Student: The binder covers a stretch of sheet and the neighbouring helices on the Weheuvirus coat protein.

The target sequence is: MAFSDPQSITINAVAKTLNRVKSEGYASEYATDDEIFKFKISHQESKNRTRRMVRVDQRVVATDPLTSTSEYKTCGVYLVIDEPEYGFADADIDYIVQGLKTWLSSANVLKVLSNQH

The starting 72-residue minibinder is: DDDDDEEAIEEAIDEAFDMAPSMGDDDDTLRIVFVIENDDGYILVIILTLTKDADGNDVTFPPVVIRFKKKS

Folding the sequences together gives this model.
């Protein structure tokens, strides 16, 4: 079953509607109307492995405080599942992903971003 | 058109796999990776590694966090 169009991701309590803007090969890309947020789902096979990726990108405007010049910068957050050809069932992978998702609380994410380990 | 970003992320993931705990080149290894990236900072890679021992039991390694500086 293919992923639906549109997709919705809630960021800081604001739902972002992401419309499909590109679908090619084993990848689909979604974006908000203003293209500030992008969401991509892709799969890549190599040798005896499959790498699956889900990514969310945000474009932000950053202003240089010295010159007052603005430019776009991009921040991205990715989930990657790099699985062998066999040995792990889809349900077992799902259990691990749900565990990581739960561990990625705001407190833990902020600790990771501050170089704690 | 934005393939350069994906290529840099894939290279960072591959380097991170070389640095993470491993039981050699084991085709039974599953990796779940969380990546945070920005244009003028770092690529942050969080890696969960699971493999099978000789008895076929799942072995999980502690999460590894690796930070790569982006090219200047």
């Amino acid at each position: 079953m293919a992923f639906s169009d549109p997709q919705s991701i809630t960021i800081n309590a604001v739902a972002k509607t992401l419309n499909r803007v590109k679908s090619e090969g084993y990848a689909s890309e979604y974006a908000t109307d203003d293209e500030i947020f992008k969401f991509k789902i892709s799969h890549q096979e190599s040798k005896n492995r499959t790498r699956r990726m889900v990514r969310v990108d945000q474009r932000v405007v950053a202003t240089d405080p010295l010159t007052s010049t603005s430019e776009y910068k991009t921040c991205g957050v990715y989930l990657v599942i790099d699985e062998p050809e066999y040995g792990f069932a889809d349900a077992d992978i799902d259990y691990i992903v749900q565990g990581l998702k739960t561990w990625l609380s705001s407190a833990n994410v902020l600790k990771v971003l501050s170089n704690q380990h | 058109d934005d393939d350069d970003d994906e290529e840099a992320i894939e290279e960072a993931i591959d380097e991170a796999f070389d640095m993470a705990p491993s039981m050699g080149d084991d085709d039974d290894t599953l990796r779940i990776v969380f990546v945070i990236e920005n244009d003028d900072g770092y690529i942050l890679v969080i890696i969960l590694t699971l493999t099978k021992d000789a008895d076929g039991n799942d072995v999980t390694f502690p999460p590894v966090v690796i930070r790569f500086k982006k090219k200047s």

How do they fit together?

Tutor: The binder's first strand pairs with target G76 to D82. Its helix lies over one face of the target's sheet, while its strands meet hydrophobic helix residues on the other. All structures and effects here come from comparing computed models, with nothing measured. Each variant swaps binder residues in the template, the best design so far.

Student: The first has D2N and V65I. D2 has no steady contact, and V65 grazes target V112.

Tutor: The modelled interaction is essentially unchanged. I65 settles against V112 and N2 brushes target T74, but binder R67 loses its hydrogen bond to V112, perhaps offsetting the gain.

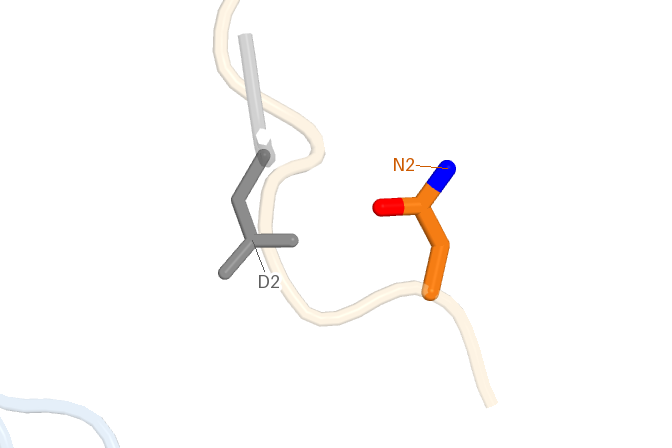
D2N, with the old binder overlaid on the new pose, in the close-up colours of gray for old side chains, orange for new and blue for target residues, though none is near enough here. In every panel, a dashed line is a polar contact in that particular model; a bond that most other predictions lack is treated as absent in the text.

Student: What about R31E and V35L? Their backbones pair with target D82 and Y78 respectively, and V35 also leans on Y78.

Tutor: Predicted binding is far worse, and no reliable pose emerges. Glutamate may repel D82 and leucine may crowd Y78, but the effects can't be separated.

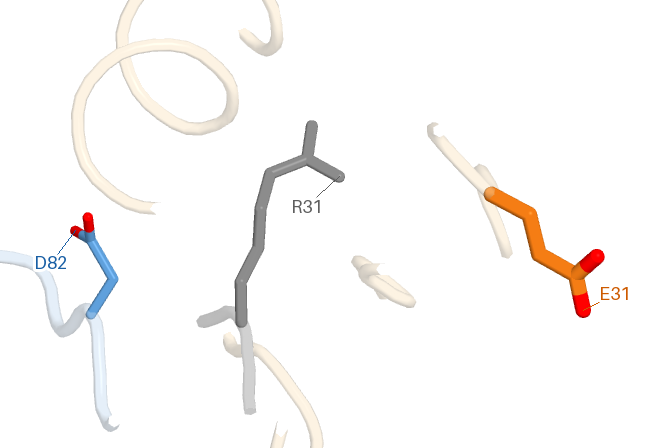
R31E overlaid on the earlier design's pose, beside target D82.

Student: And E10L with V65L? E10 skims target Q44 and R51, and V65 skims V112.

Tutor: This is predicted to bind about as well. L10 reaches target M53, while L65 stays peripheral. One added hydrophobic contact seems insufficient.

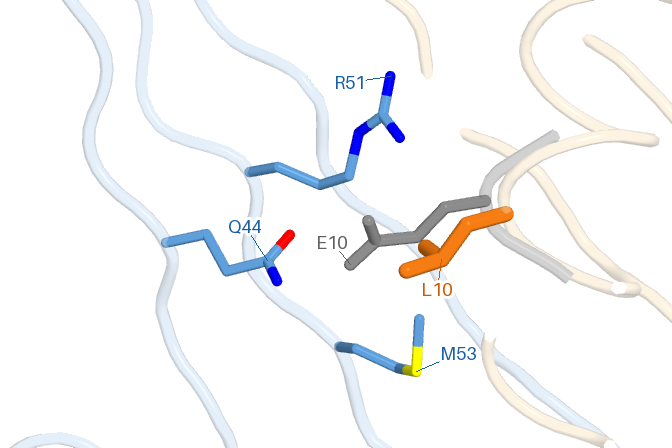
E10L near target Q44, R51 and M53.

Student: Next are I13L, R31Q and L50M. I13 touches target V80, R31 pairs with D82, and L50 rests on F88 and I96.

Tutor: The modelled interaction gets weaker. All three keep their partners, while binder I46 gains target W103 and binder D39 loses K73. These contacts don't explain the drop.

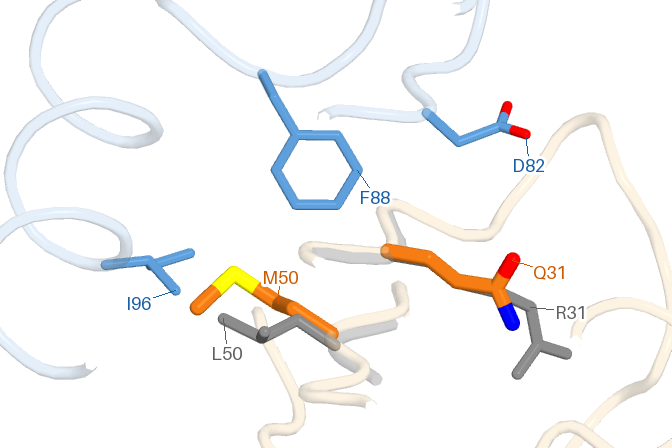
R31Q and L50M with target D82, F88 and I96.

Student: How about V35A and L50I, at the residues against target Y78 and against F88 and I96?

Tutor: The variant is predicted to bind better and becomes the template. Both keep their contacts. Alanine may let the paired strands sit more comfortably, or isoleucine may suit the binder's strand, but neither is tested alone.

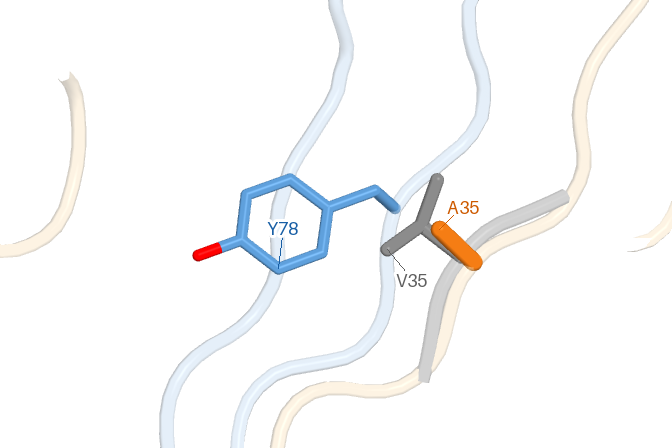
V35A beside target Y78.

Student: Then R31W, I36V and L48V? R31 pairs with target D82, I36 touches L113, and L48 touches L100.

Tutor: The prediction hardly moves. W31 lies against target R49 and D82, whereas both valines lose their hydrophobic partners. The ring's gain may balance those losses.

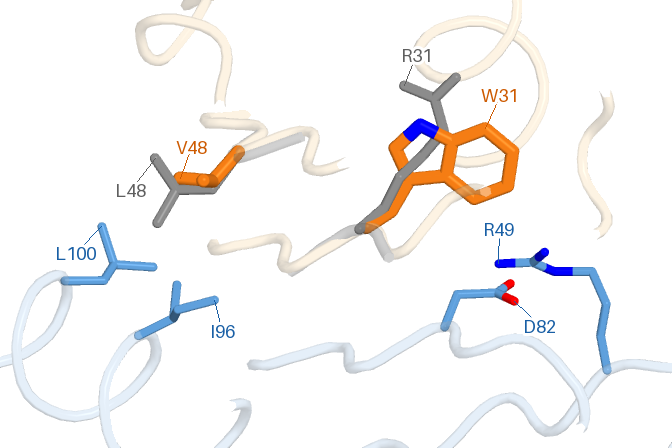
R31W and L48V with target R49, D82, I96 and L100.

Student: What do I32L and V33S do? I32 contacts target I96 and V97, and V33 both pairs with and leans on V80.

Tutor: They weaken the modelled interaction. L32 adds target L100, but S33 keeps only its backbone bond. Serine probably covers V80 poorly and favors a strand less than valine, though leucine may share the blame.

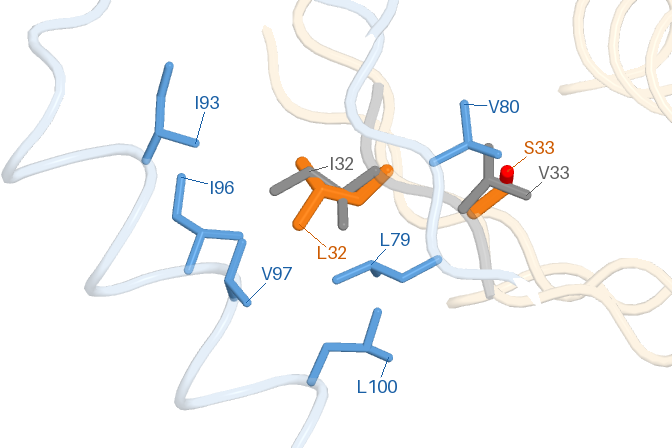
I32L and V33S with target V80, I96, V97 and L100.

Student: Now D4E and I9V. D4 has no lasting contact, and I9 rests on target Y78.

Tutor: The modelled interaction gets stronger, so both are carried forward. V9 still meets Y78 and E4 stays free. Binder D2 gains a backbone bond with target R55 and binder E6 reaches M53, although binder A35 and E37 lose side-chain contact with Y78. The smaller valine may let the helix settle differently.

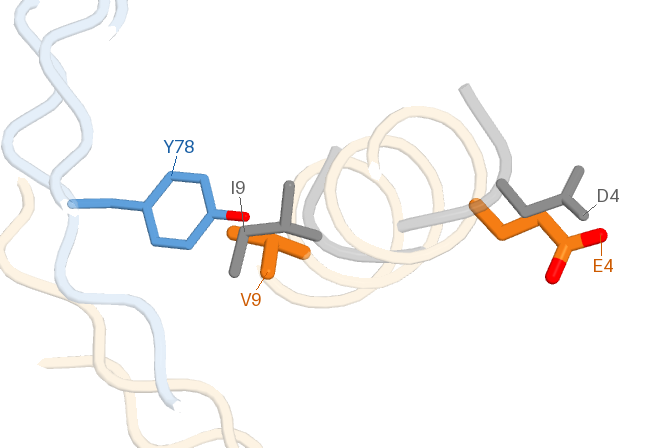
I9V and D4E, with target Y78.

Student: What of D28N and D40Y? D28 grazes target F88, and D40 forms a salt bridge with K73.

Tutor: Predicted binding stays level. N28 still grazes F88, and Y40 lies against target A62 and K73, apparently an even trade of charge pairing for surface contact.

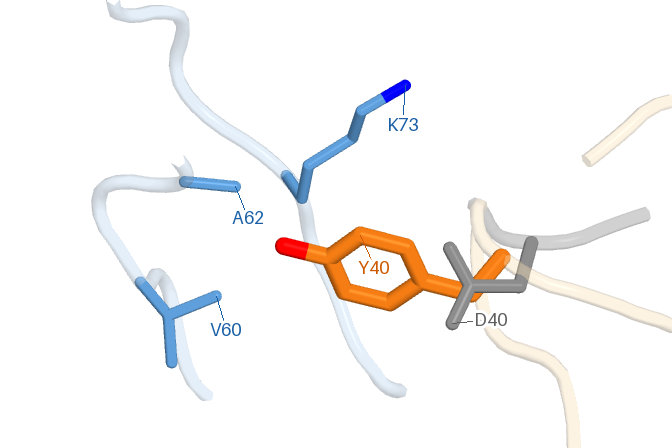
D40Y near target V60, A62 and K73.

Student: And F17K with T29I? F17 lies against target D82, and T29 has a backbone hydrogen bond with R49.

Tutor: This is predicted to bind much worse, with no dependable pose to inspect. Lysine could in principle pair with D82, but losing phenylalanine may unsettle how the binder's helix sits on its own sheet.

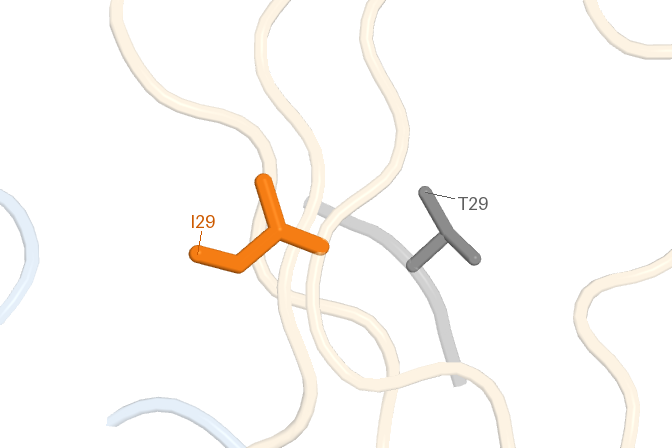
T29I overlaid on the earlier design's pose, with no target residue close enough to draw.

Student: Next come T29E, D39Q and R67M. T29 bonds to target R49, D39 touches K73 and hydrogen-bonds to T74, and R67 bonds to N115.

Tutor: The modelled interaction weakens. E29 keeps its backbone bond, but Q39 gives up T74 while touching target V60 and K73, and M67 merely brushes N115. The lost hydrogen bonds are a plausible cause.

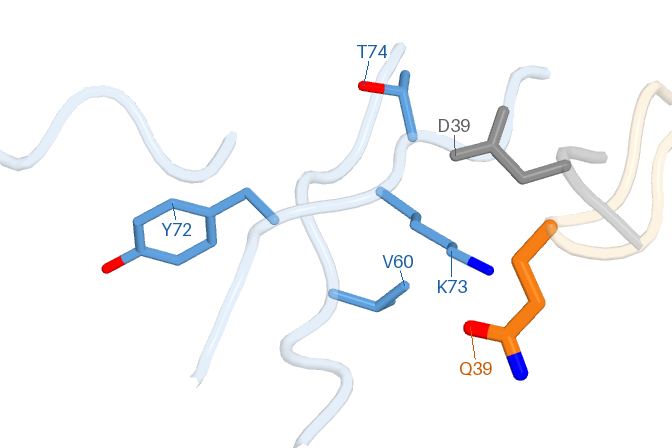
D39Q among target V60, Y72, K73 and T74.

Student: What about D2S, E10M and E37D? D2 bonds to target R55 and forms a salt bridge with K38, close to D57. E10 skims Q44 and R51, and E37 pairs with G76.

Tutor: Predicted binding improves, making this the template. S2 keeps the R55 bond, shedding both the salt bridge and the like-charge clash with D57. M10 lies along R51 and M53, and D37 still pairs with G76. Binder I36 loses L113, and D39 loosens on T74. Flexible methionine may suit those long target side chains, but the credit belongs to the set.

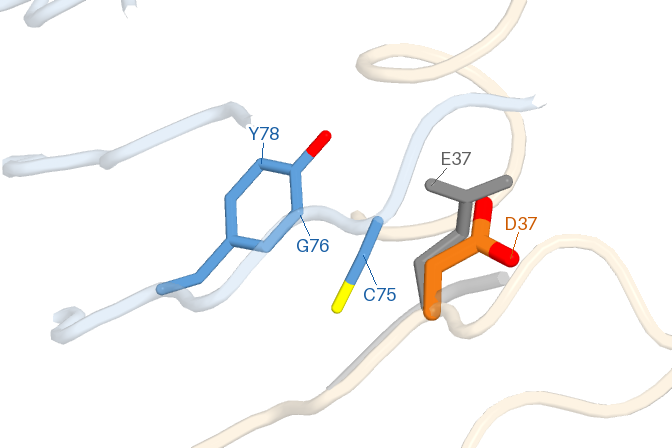
E37D beside target C75, G76 and Y78.

Student: Then T29F, A35L and I46V? T29 bonds to target R49, A35 pairs with Y78, and I46 touches V112.

Tutor: That combination is predicted to bind worse. F29 keeps its bond and L35 presses on Y78, but V46 loses steady contact. Lost cover of V112 or extra bulk at binder position 35 could be responsible.

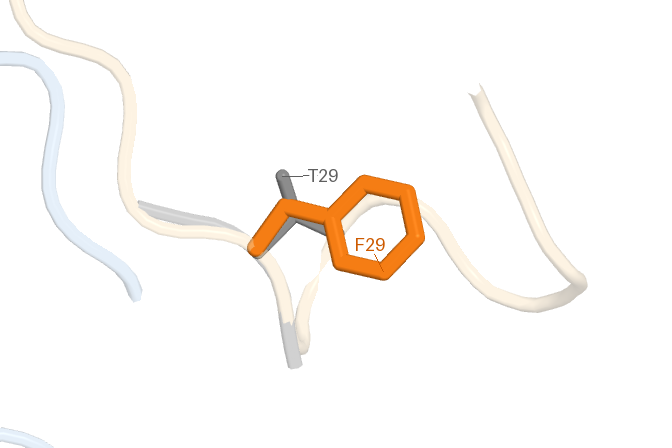
T29F, with no target residue close enough to draw.

Student: How do V9T and L30E fare? V9 touches target Y78, and L30 sits among E83, F88 and I93.

Tutor: The modelled interaction gets weaker, though both keep their neighbours. E30 puts a negative charge beside an acid and hydrophobic side chains, which is probably costly, and T9 makes the Y78 contact more polar.

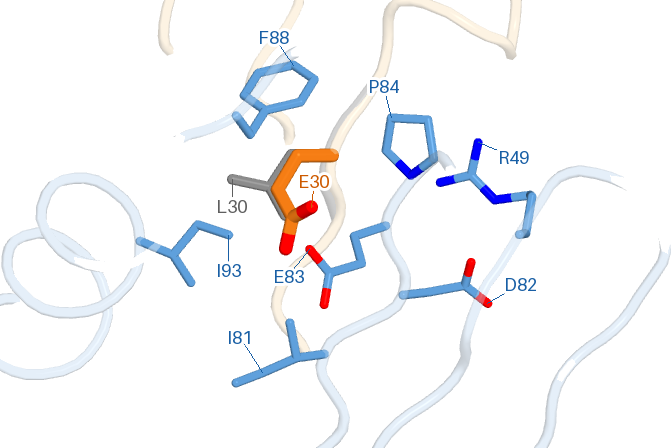
L30E among target E83, P84, F88 and I93.

Student: And P21N, T29I and R31Y? P21 makes no steady contact, T29 bonds to target R49, and R31 pairs with D82.

Tutor: There is little change in predicted binding. N21 stays free, I29 keeps the backbone bond, and Y31 lies against R49 and D82. Since T29I is tolerated here, F17K looks the likelier cause of that earlier collapse.

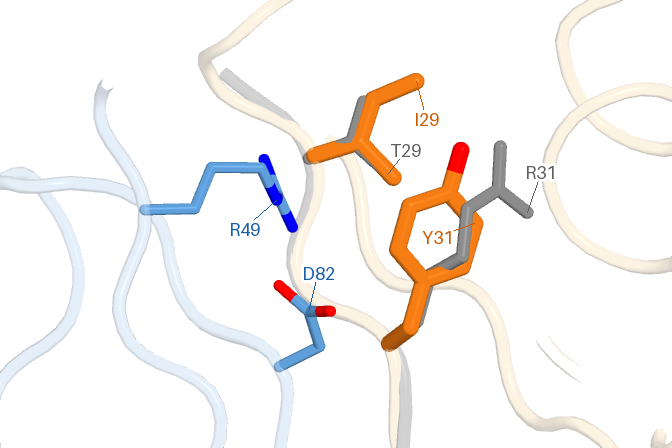
R31Y and T29I with target R49 and D82.

Student: What happens with M10W and A35I? M10 touches target R51 and M53, and A35 pairs with Y78.

Tutor: Binding is predicted to worsen despite wider contact. W10 adds target Q44 and V80, and I35 meets Y78 and V80, so they may crowd the same face. Every variant that enlarges position 35 fares worse in the models, though always alongside other swaps.

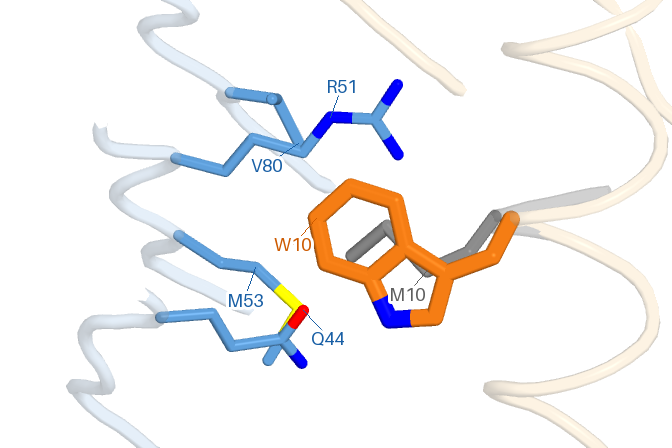
M10W against target Q44, R51, M53 and V80.

Student: Now I32Y and K52H. I32 contacts target I96 and V97, while K52 bonds to G87 and rests on it and F88.

Tutor: The result is a weaker modelled interaction. H52 preserves those contacts. Y32 adds target I81 and I93, hydrogen-bonding to the I93 backbone, but binder L48 loses L100. The ring may be too large for this hydrophobic space.

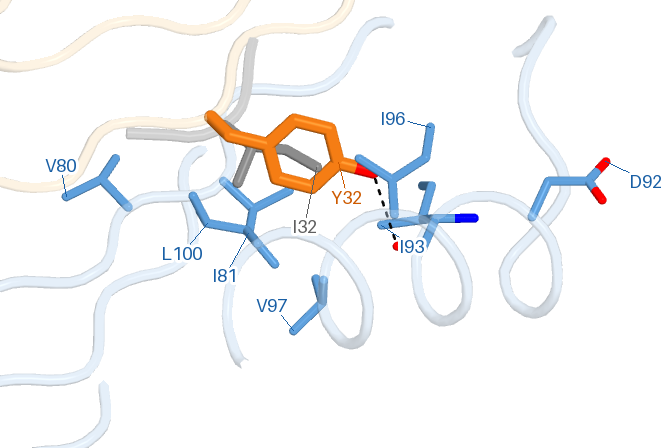
I32Y among target I81, I93, I96, V97 and L100.

Student: What about R31Y, T51I and T60I? R31 pairs with target D82, T51 grazes F88, and T60 has no steady partner.

Tutor: Predicted binding holds roughly steady. Y31 meets target R49, I60 reaches I96, and I51 still only grazes F88. Binder K52 loses G87, which may cancel the additions.

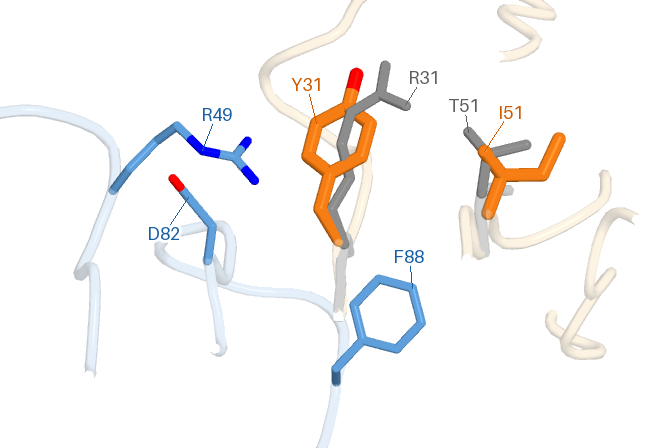
R31Y and T51I with target R49, D82 and F88.

Student: Which design comes out on top?

Tutor: The template carrying D2S, D4E, I9V, E10M, V35A, E37D and L50I. It is predicted to bind far better than the start, with a confidently modelled interface.

Its sequence is: DSDEDEEAVMEAIDEAFDMAPSMGDDDDTLRIVFAIDNDDGYILVIILTITKDADGNDVTFPPVVIRFKKKS

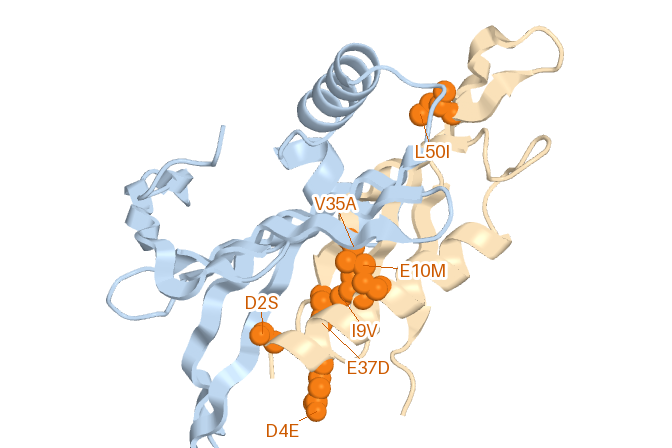
The whole final complex, with the target pale blue, the binder pale orange and the side chains changed from the start as orange spheres.

Student: So what does this target want from a binder?

Tutor: The predictions favor a strand whose backbone at binder positions 31, 33, 35 and 37 pairs with target D82, V80, Y78 and G76. Valine suits 33 and small alanine suits 35, while 31 accepts arginine or an aromatic ring.

Toward the target's helices and F88, they favor medium hydrophobic side chains: binder L30, I32, I46, L48 and I50, with F34 against target V77 and L104. On the binder's helix, V9, M10, I13 and F17 cover the target's sheet, while E6 forms salt bridges with target K40 and R55, and D14 with R51. Binder D39 holds the edge at target T74.

Since the swaps come in groups, the cautions are inferences. The predictions disfavor acids at binder positions 30 and 31, lysine at 17, polar residues at 9 and 33, and extra bulk at 35 or large rings at 10 and 32. More contact alone does not bring better predicted binding.